# Designing a minibinder for a plasmid stabilization protein

The target is a plasmid stabilization protein from unclassified Bacteroidota, or possibly one domain of it.

Target sequence: MRIILRIKAQKSISDIAEYIENNGFPGTALSFIARIEKFTESLVIFPNKYPICRQQKFTKRSYRCAVFESDYIFVFKAVNNQLIIYNIIHSKRLK

Starting binder, 86 residues: MREELRRKVERVLEERGGEGEEDVIDFFREMLDRIVEMMEENPGSFLLYIARLASEEFKAPKDSRFQMKIIRLATKVLEELEEEEQ

Folding the sequences together gives this model.
């Protein structure tokens, strides 16, 4: 199964990493990006174990939500032998 | 398609390359063929691919600030490509 991050998701990773760097250390930001990569690989194994997102804007499209490290939500869908990640959102910003 | 994408990346490097960022730009130019090939094959992996190149390539400094500068410039490349498609 091929992993595809939409541009929005890639920009979200960069924005979060920049925030971590600005409020801490660049090594911490780089570690975050490395853990994101590993988590996306783990999503491919059993994508259907994650629930459909409860937010109406995502439920309409059958997007799934996976919680990463308590604070981040991956919004994704597995279709046509592809795992498509639409966004990565801080849980406090998700409404 | 490959040549057009290469020209777009080079334009971003020229426009966003500032004083004190010459080492970051040199990294992108040295890796340009790999970068363009990756963007053609799977643009959805671009940022993660760049992060891996910055951390693992033998010529990249083992400086986290340098690696973060590379990631920020890569993000500007993504933004430029997105804007041209609209």
């Amino acid at each position: 199964m091929r992993i595809i991050l939409r541009i929005k998701a890639q920009k979200s990773i960069s924005d979060i990493a920049e925030y971590i760097e600005n409020n801490g250390f660049p090594g911490t930001a780089l570690s975050f990006i490395a853990r994101i990569e590993k988590f996306t690989e783990s999503l491919v194994i059993f994508p259907n174990k994650y629930p459909i997102c409860r937010q109406q804007k995502f439920t309409k499209r059958s997007y799934r939500c996976a919680v990463f490290e308590s604070d981040y939500i991956f919004v994704f869908k597995a279709v046509n032998n592809q795992l498509i990640i639409y966004n990565i959102i801080h849980s406090k910003r998700l409404k | 398609m490959r040549e057009e994408l290469r020209r777009k990346v080079e334009r971003v490097l020229e426009e966003r390359g500032g004083e004190g960022e010459e080492d970051v730009i040199d990294f992108f130019r040295e890796m340009l063929d790999r970068i363009v090939e990756m963007m053609e094959e799977n643009p959805g992996s671009f940022l993660l691919y760049i992060a891996r190149l910055a951390s693992e390539e033998f010529k990249a400094p083992k400086d986290s600030r340098f690696q973060m500068k590379i990631i920020r410039l890569a993000t500007k490349v993504l933004e430029e490509l997105e804007e041209e498609e609209q």

The site on the target includes a strand (R2 to L5), a helical stretch (I7 to E21), a loop (P26 and G27) and a second helical stretch (A29 to T40). The binder faces it mainly with helices 3 and 4 and the loop before helix 3.

Every structure and outcome here is computed, and none has been measured in a laboratory. Each variant is built on the current lead, the best design so far, and compared with it. All replacements are in the binder.

## Helices 3 and 4

Q: In the starting binder, L47 packs on target Q10, I13 and S14, and S64 on target P26. R72 forms a salt bridge with target E21, and E79 rests against target K11. What follows from L47A, S64A, R72L and E79D together?

A: Predicted affinity falls sharply, and no reliable pose emerges. Lost hydrophobic bulk and a lost charge pair could both matter, but no single replacement can be blamed.

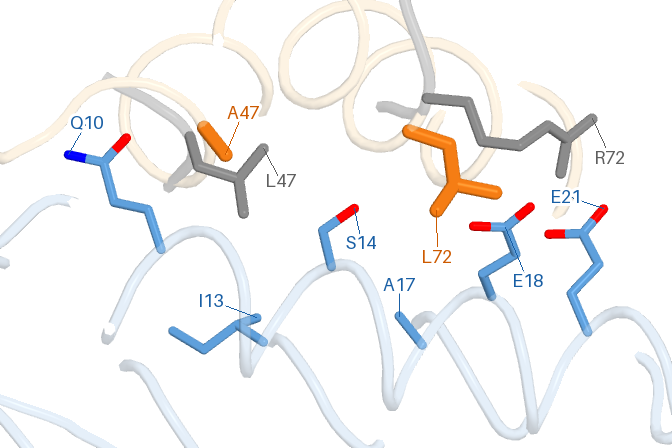
L47A and R72L near target Q10, I13, S14 and E21, with old side chains in gray, new ones in orange and target residues in blue. In every panel, a dashed line is a polar contact in that particular model; some don't hold up in repeat predictions, and the text doesn't count them.

Q: Binder L48 touches target L5 and E37, R52 pairs with target E37, and E79 touches target K11. M68 lies against target A17, E21, P26, A29 and L30. How does a variant with L48I, R52E, M68A and E79R fare?

A: Computed binding goes far down, again without a dependable pose. R52E and E79R would each put like charges together, and M68A removes much of a packing side chain. Their separate effects cannot be told apart here.

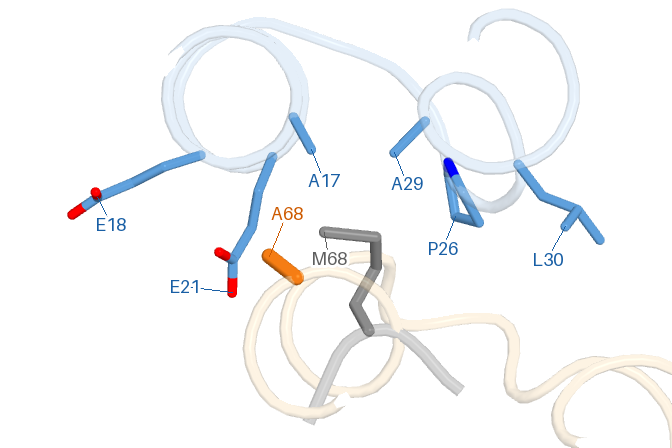
M68A beside target A17, E21, P26, A29 and L30.

## The beginning of helix 4

Q: Binder M68 reaches the patch formed by target A17, E21, P26, A29 and L30. What does M68H do alone?

A: Predicted affinity falls a long way, and the binder cannot be placed with confidence. A rigid, polar ring probably suits this largely nonpolar patch less well than methionine does.

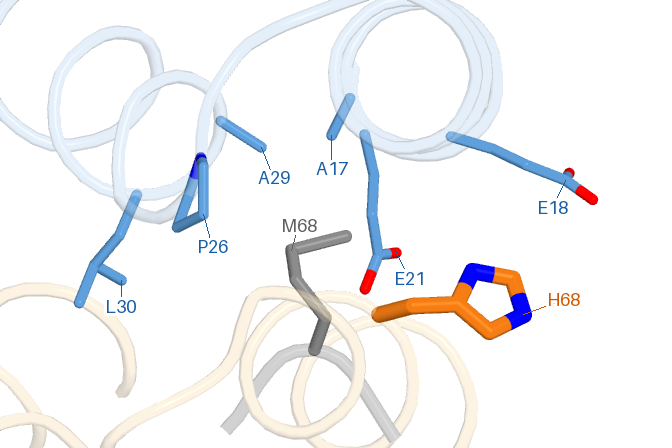
M68H with target A17, E21, P26, A29 and L30.

Q: What about M68A alone, at the same patch?

A: Computed binding goes down steeply, with no clear pose. Alanine is nonpolar but probably too short to fill the space. This replacement would be enough to account for the earlier combined loss, though its partners there may also have hurt.

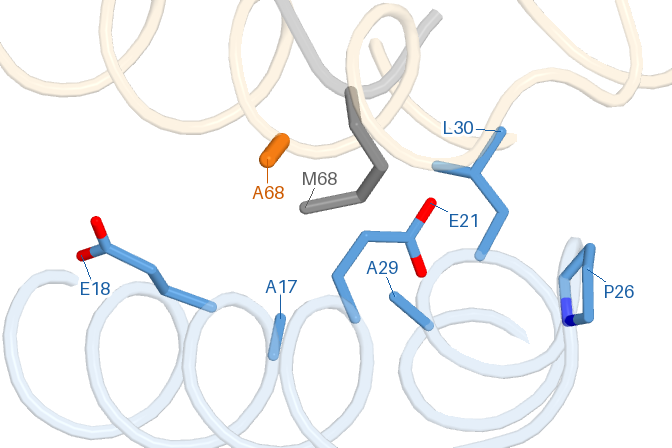
M68A and the target patch around A17, A29 and L30.

Q: Binder R65 packs on target P26. What happens with R65L?

A: Predicted affinity falls heavily, and the pose becomes uncertain. The contact with P26 hardly explains so large a change. A positive, water-friendly side chain may be useful this close to target E21.

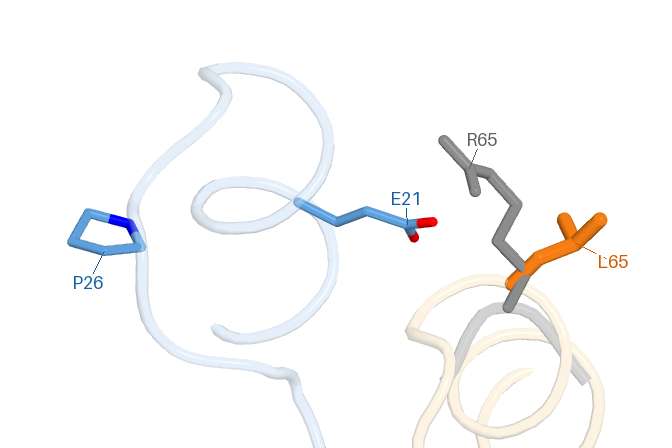
R65L near target E21 and P26.

## Helix 3 and the middle of helix 4

Q: Binder L48 sits against target L5 and E37. What is the effect of L48F?

A: Predicted affinity rises, and this variant becomes the current lead. F48 keeps those contacts and also reaches target I33 and I36. The larger ring likely fills a hydrophobic hollow between the target's strand and helix. Elsewhere, binder S64 gains a hydrogen bond to the backbone of target G27, while binder E41 and N42 lose contacts with target R2.

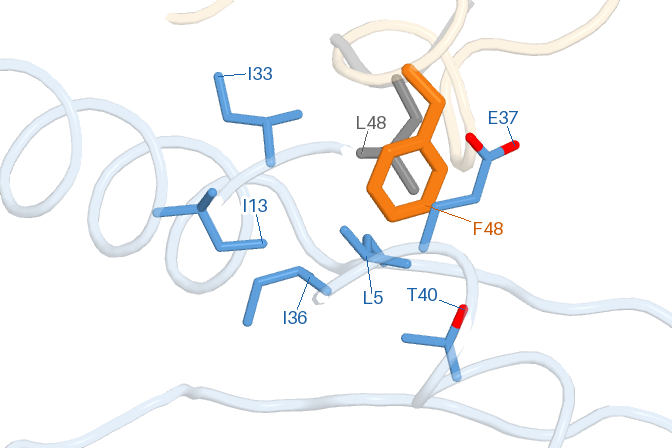
L48F among target L5, I13, I33, I36 and E37.

Q: Binder A51 only grazes target I33. What does A51I bring?

A: Computed binding goes down, so A51 stays. I51 does pack on target I33, but binder R72 loses a salt bridge that it makes with target E18 in the current lead. The branched side chain may nudge the helices out of their preferred fit, so an added contact need not be a gain.

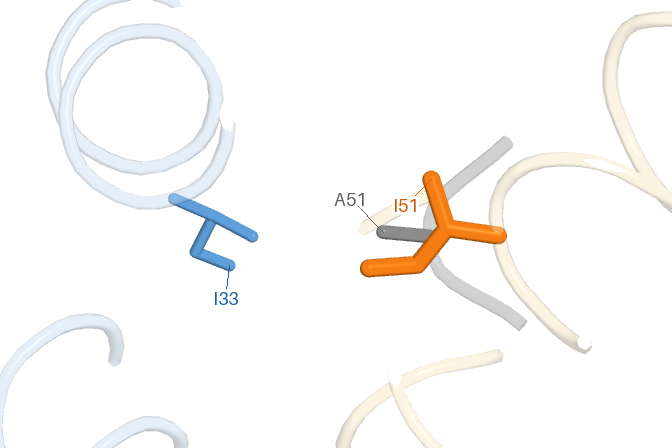
A51I next to target I33.

Q: Binder T75 packs on target S14. How does T75V compare?

A: Computed binding goes up, and V75 joins F48 in the current lead. Valine packs on target K11 as well as S14, and binder E79 now reaches target I7, although the bridge from binder R72 to target E18 is lost. Swapping a hydroxyl for a methyl probably suits the nonpolar stem of the lysine.

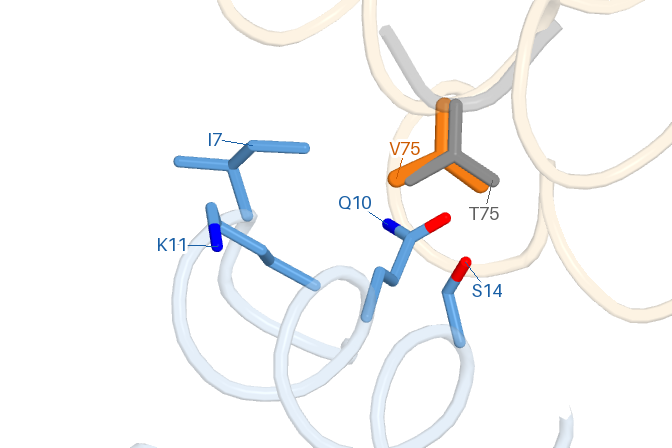
T75V with target I7, Q10, K11 and S14.

## Across the binding face

Q: The backbones of binder P43 and L47 hydrogen-bond to target Q10, and L47 also packs on target Q10 and I13. S64 contacts target E21, P26 and G27, while R72 contacts target S14, D15 and E18. What comes of P43T, L47Q, S64Q and R72Y?

A: Predicted affinity falls sharply, and no convincing pose remains. Glutamine brings polarity beside target I13, and tyrosine cannot form the salt bridge with target D15. These are plausible costs, but neither is tested alone.

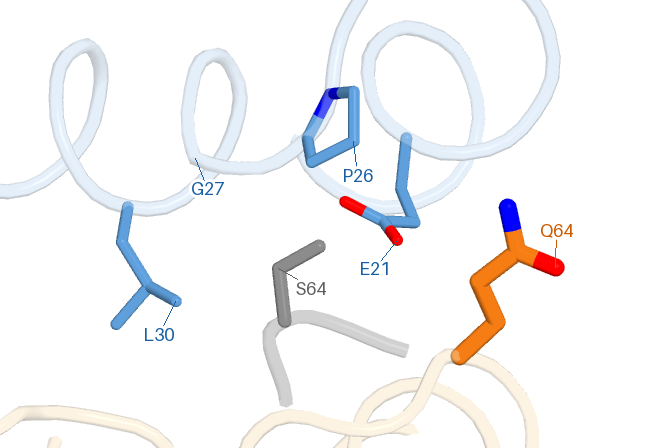
S64Q near target E21, P26 and G27, with the variant laid onto the earlier design's pose.

Q: Binder I50, in helix 3, has no lasting contact with the target. Does I50L matter?

A: Computed binding goes down, and I50 is kept. L50 makes no lasting contact either, yet binder S64 loses its packing on target P26, and binder I71 loses target L30. The effect is probably indirect, through the packing of the binder's own helices.

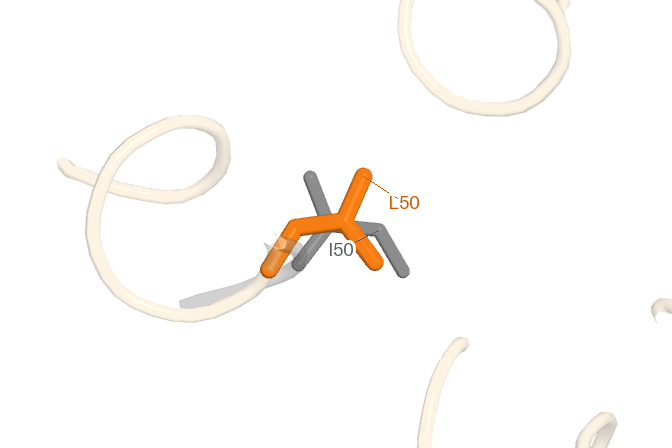
I50L, with no target residue close enough to be drawn.

Q: Binder L47 touches target Q10 and I13, and F48 touches target L5, I33, I36 and E37. V75 meets target K11 and S14, and L78 meets target I7. What do L47M, F48L, V75I and L78S do together?

A: There is a large fall in predicted affinity. L48 no longer reaches target I33 or I36, and M47 lacks the backbone hydrogen bond to target Q10. I75 shifts from target S14 to Q10, while S78 gives up target I7 for a hydrogen bond to Q10. Losing the ring likely contributes, given the earlier L48F result, but the other replacements may too.

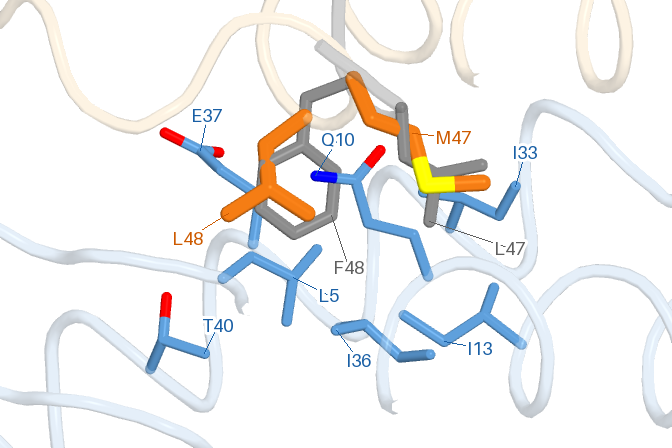
F48L and L47M with target L5, Q10, I13, I33 and I36.

Q: Binder F46 just brushes target Q10, S55 just brushes target L30, and K62 makes no regular contact. F48 occupies the hollow by target L5, I33 and I36. What is the result of F46L, F48L, S55A and K62R?

A: Computed binding goes a long way down. L48 retains only target E37, and the other replaced residues make little or no contact. F48L is a natural suspect, although changes within the binder's own fold cannot be excluded.

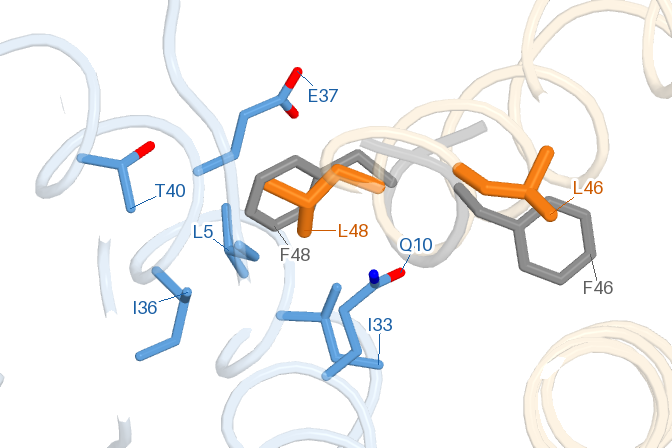
F48L and F46L near target L5, Q10, I33, I36 and E37.

## Helix 4 and its neighbors

Q: Binder R72 hydrogen-bonds to target S14, packs on target S14 and E18, and forms a salt bridge with target D15. What does R72K change?

A: Predicted affinity holds about steady, and the current lead keeps R72. Lysine loses the hydrogen bonds to target S14 but bridges both D15 and E18. A long, positive side chain of either kind appears to suit this acidic spot.

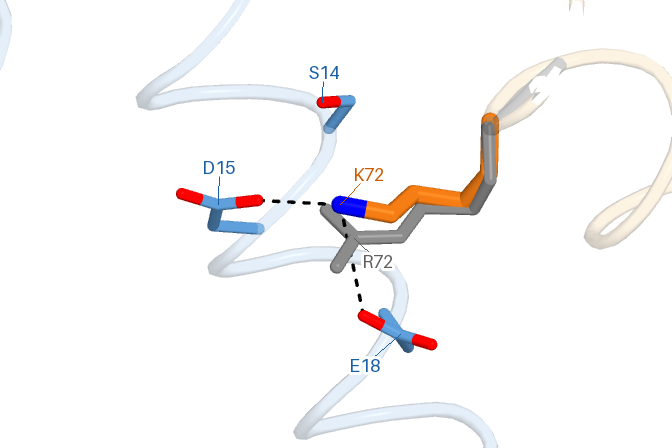
R72K beside target S14, D15 and E18.

Q: Binder L47 contacts target Q10 and I13, and the backbone of R65 hydrogen-bonds to target E21. M68 now packs on target A17, E18, E21 and A29, and E79 on target I7 and K11. How do L47V, R65K, M68I and E79D fare together?

A: Predicted affinity rises, and all four enter the current lead. V47 and K65 preserve the old contacts, I68 adds target L30, and D79 adds a salt bridge with target K11. Binder R72 also trades its hydrogen bonds to target S14 for a bridge to E18. Each replacement keeps its chemical class and may refine the fit, but the credit belongs to the set.

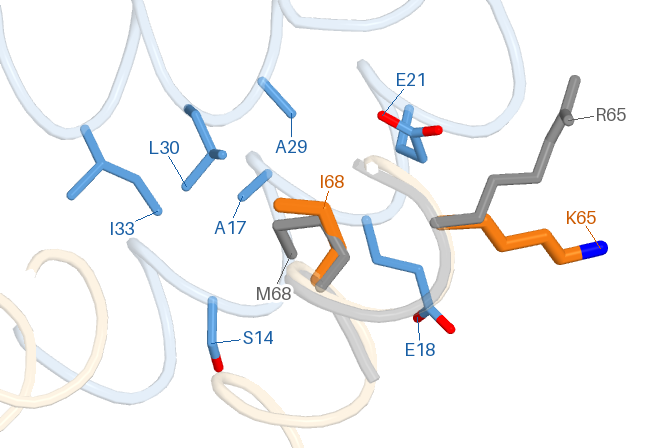
M68I and R65K with target A17, E18, E21, A29 and L30.

Q: Binder R72 now packs on target S14 and E18 and bridges target D15 and E18. What does R72K do in this setting?

A: Computed binding is essentially unchanged, and R72 stays. Lysine makes the same contacts, which again suggests that charge and reach are what count here.

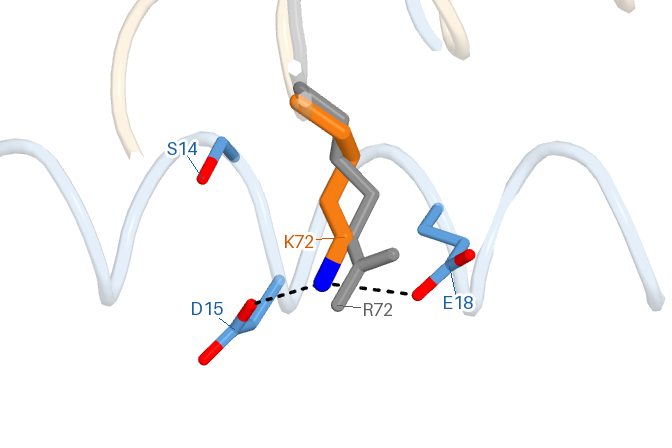
R72K with target S14, D15 and E18.

Q: The backbone of binder P43 bonds to target Q10, S64 contacts target E21 and P26, and L78 touches target I7. I68 covers target A17, E18, E21, A29 and L30. What follows from P43L, S64Y, I68E and L78I?

A: Predicted affinity falls steeply, and the binder shifts on the target. E68 sits near the like charge of target E21 and loses the nonpolar patch. L43 and Y64 lack their predecessors' hydrogen bonds, I78 moves to target Q10 and K11, and binder G44 loses its backbone bond to target L5. Repulsion at position 68 is a plausible cause, though it is not isolated.

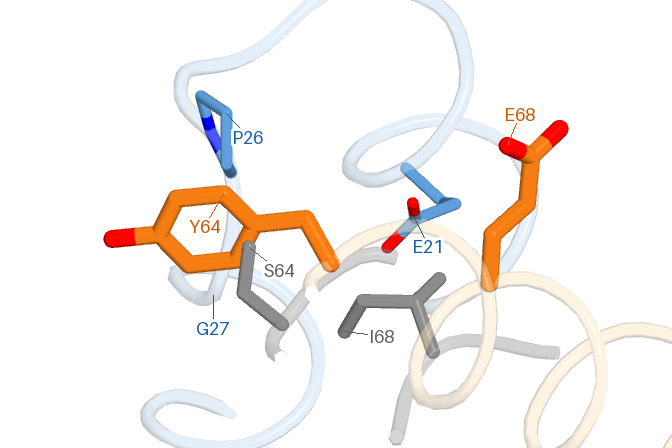
I68E and S64Y near target E21, P26 and G27, with the old binder laid onto the new pose.

## The assembled interface

The best design overall carries L47V, L48F, R65K, M68I, T75V and E79D. Its predicted affinity is far above that of the start, and its interface is modelled with confidence.

Final sequence: MREELRRKVERVLEERGGEGEEDVIDFFREMLDRIVEMMEENPGSFVFYIARLASEEFKAPKDSKFQIKIIRLAVKVLDELEEEEQ

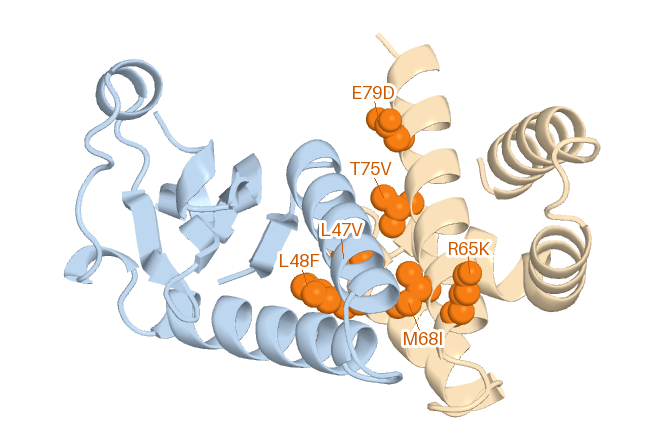
The whole final complex, with the target in pale blue, the binder in pale orange and side chains that differ from the start as orange spheres.

## What this target wants from a binder

The predictions favor two hydrophobic anchors. Binder position 48 does best with phenylalanine, against target L5, I13, I33 and I36. Position 68 wants a sizeable nonpolar side chain, such as methionine or isoleucine, over target A17, A29 and L30. Valine at 75 beside target K11 and S14, and leucine or valine at 47 beside target I13, extend this packing.

Around the anchors, the favored designs have complementary charges: R52 by target E37, arginine or lysine at 72 by target D15 and E18, and an acidic residue at 79 by target K11. They also keep a positive residue at 65 and backbone hydrogen bonds to target L5 and Q10. Of these features, only positions 65 and 72 were varied alone.

The predictions argue against alanine or histidine at 68, leucine at 65, isoleucine at 51 and leucine at 50, even though that last position makes no lasting contact with the target. Placing like charges together also looks unfavorable, although that evidence comes only from combined replacements.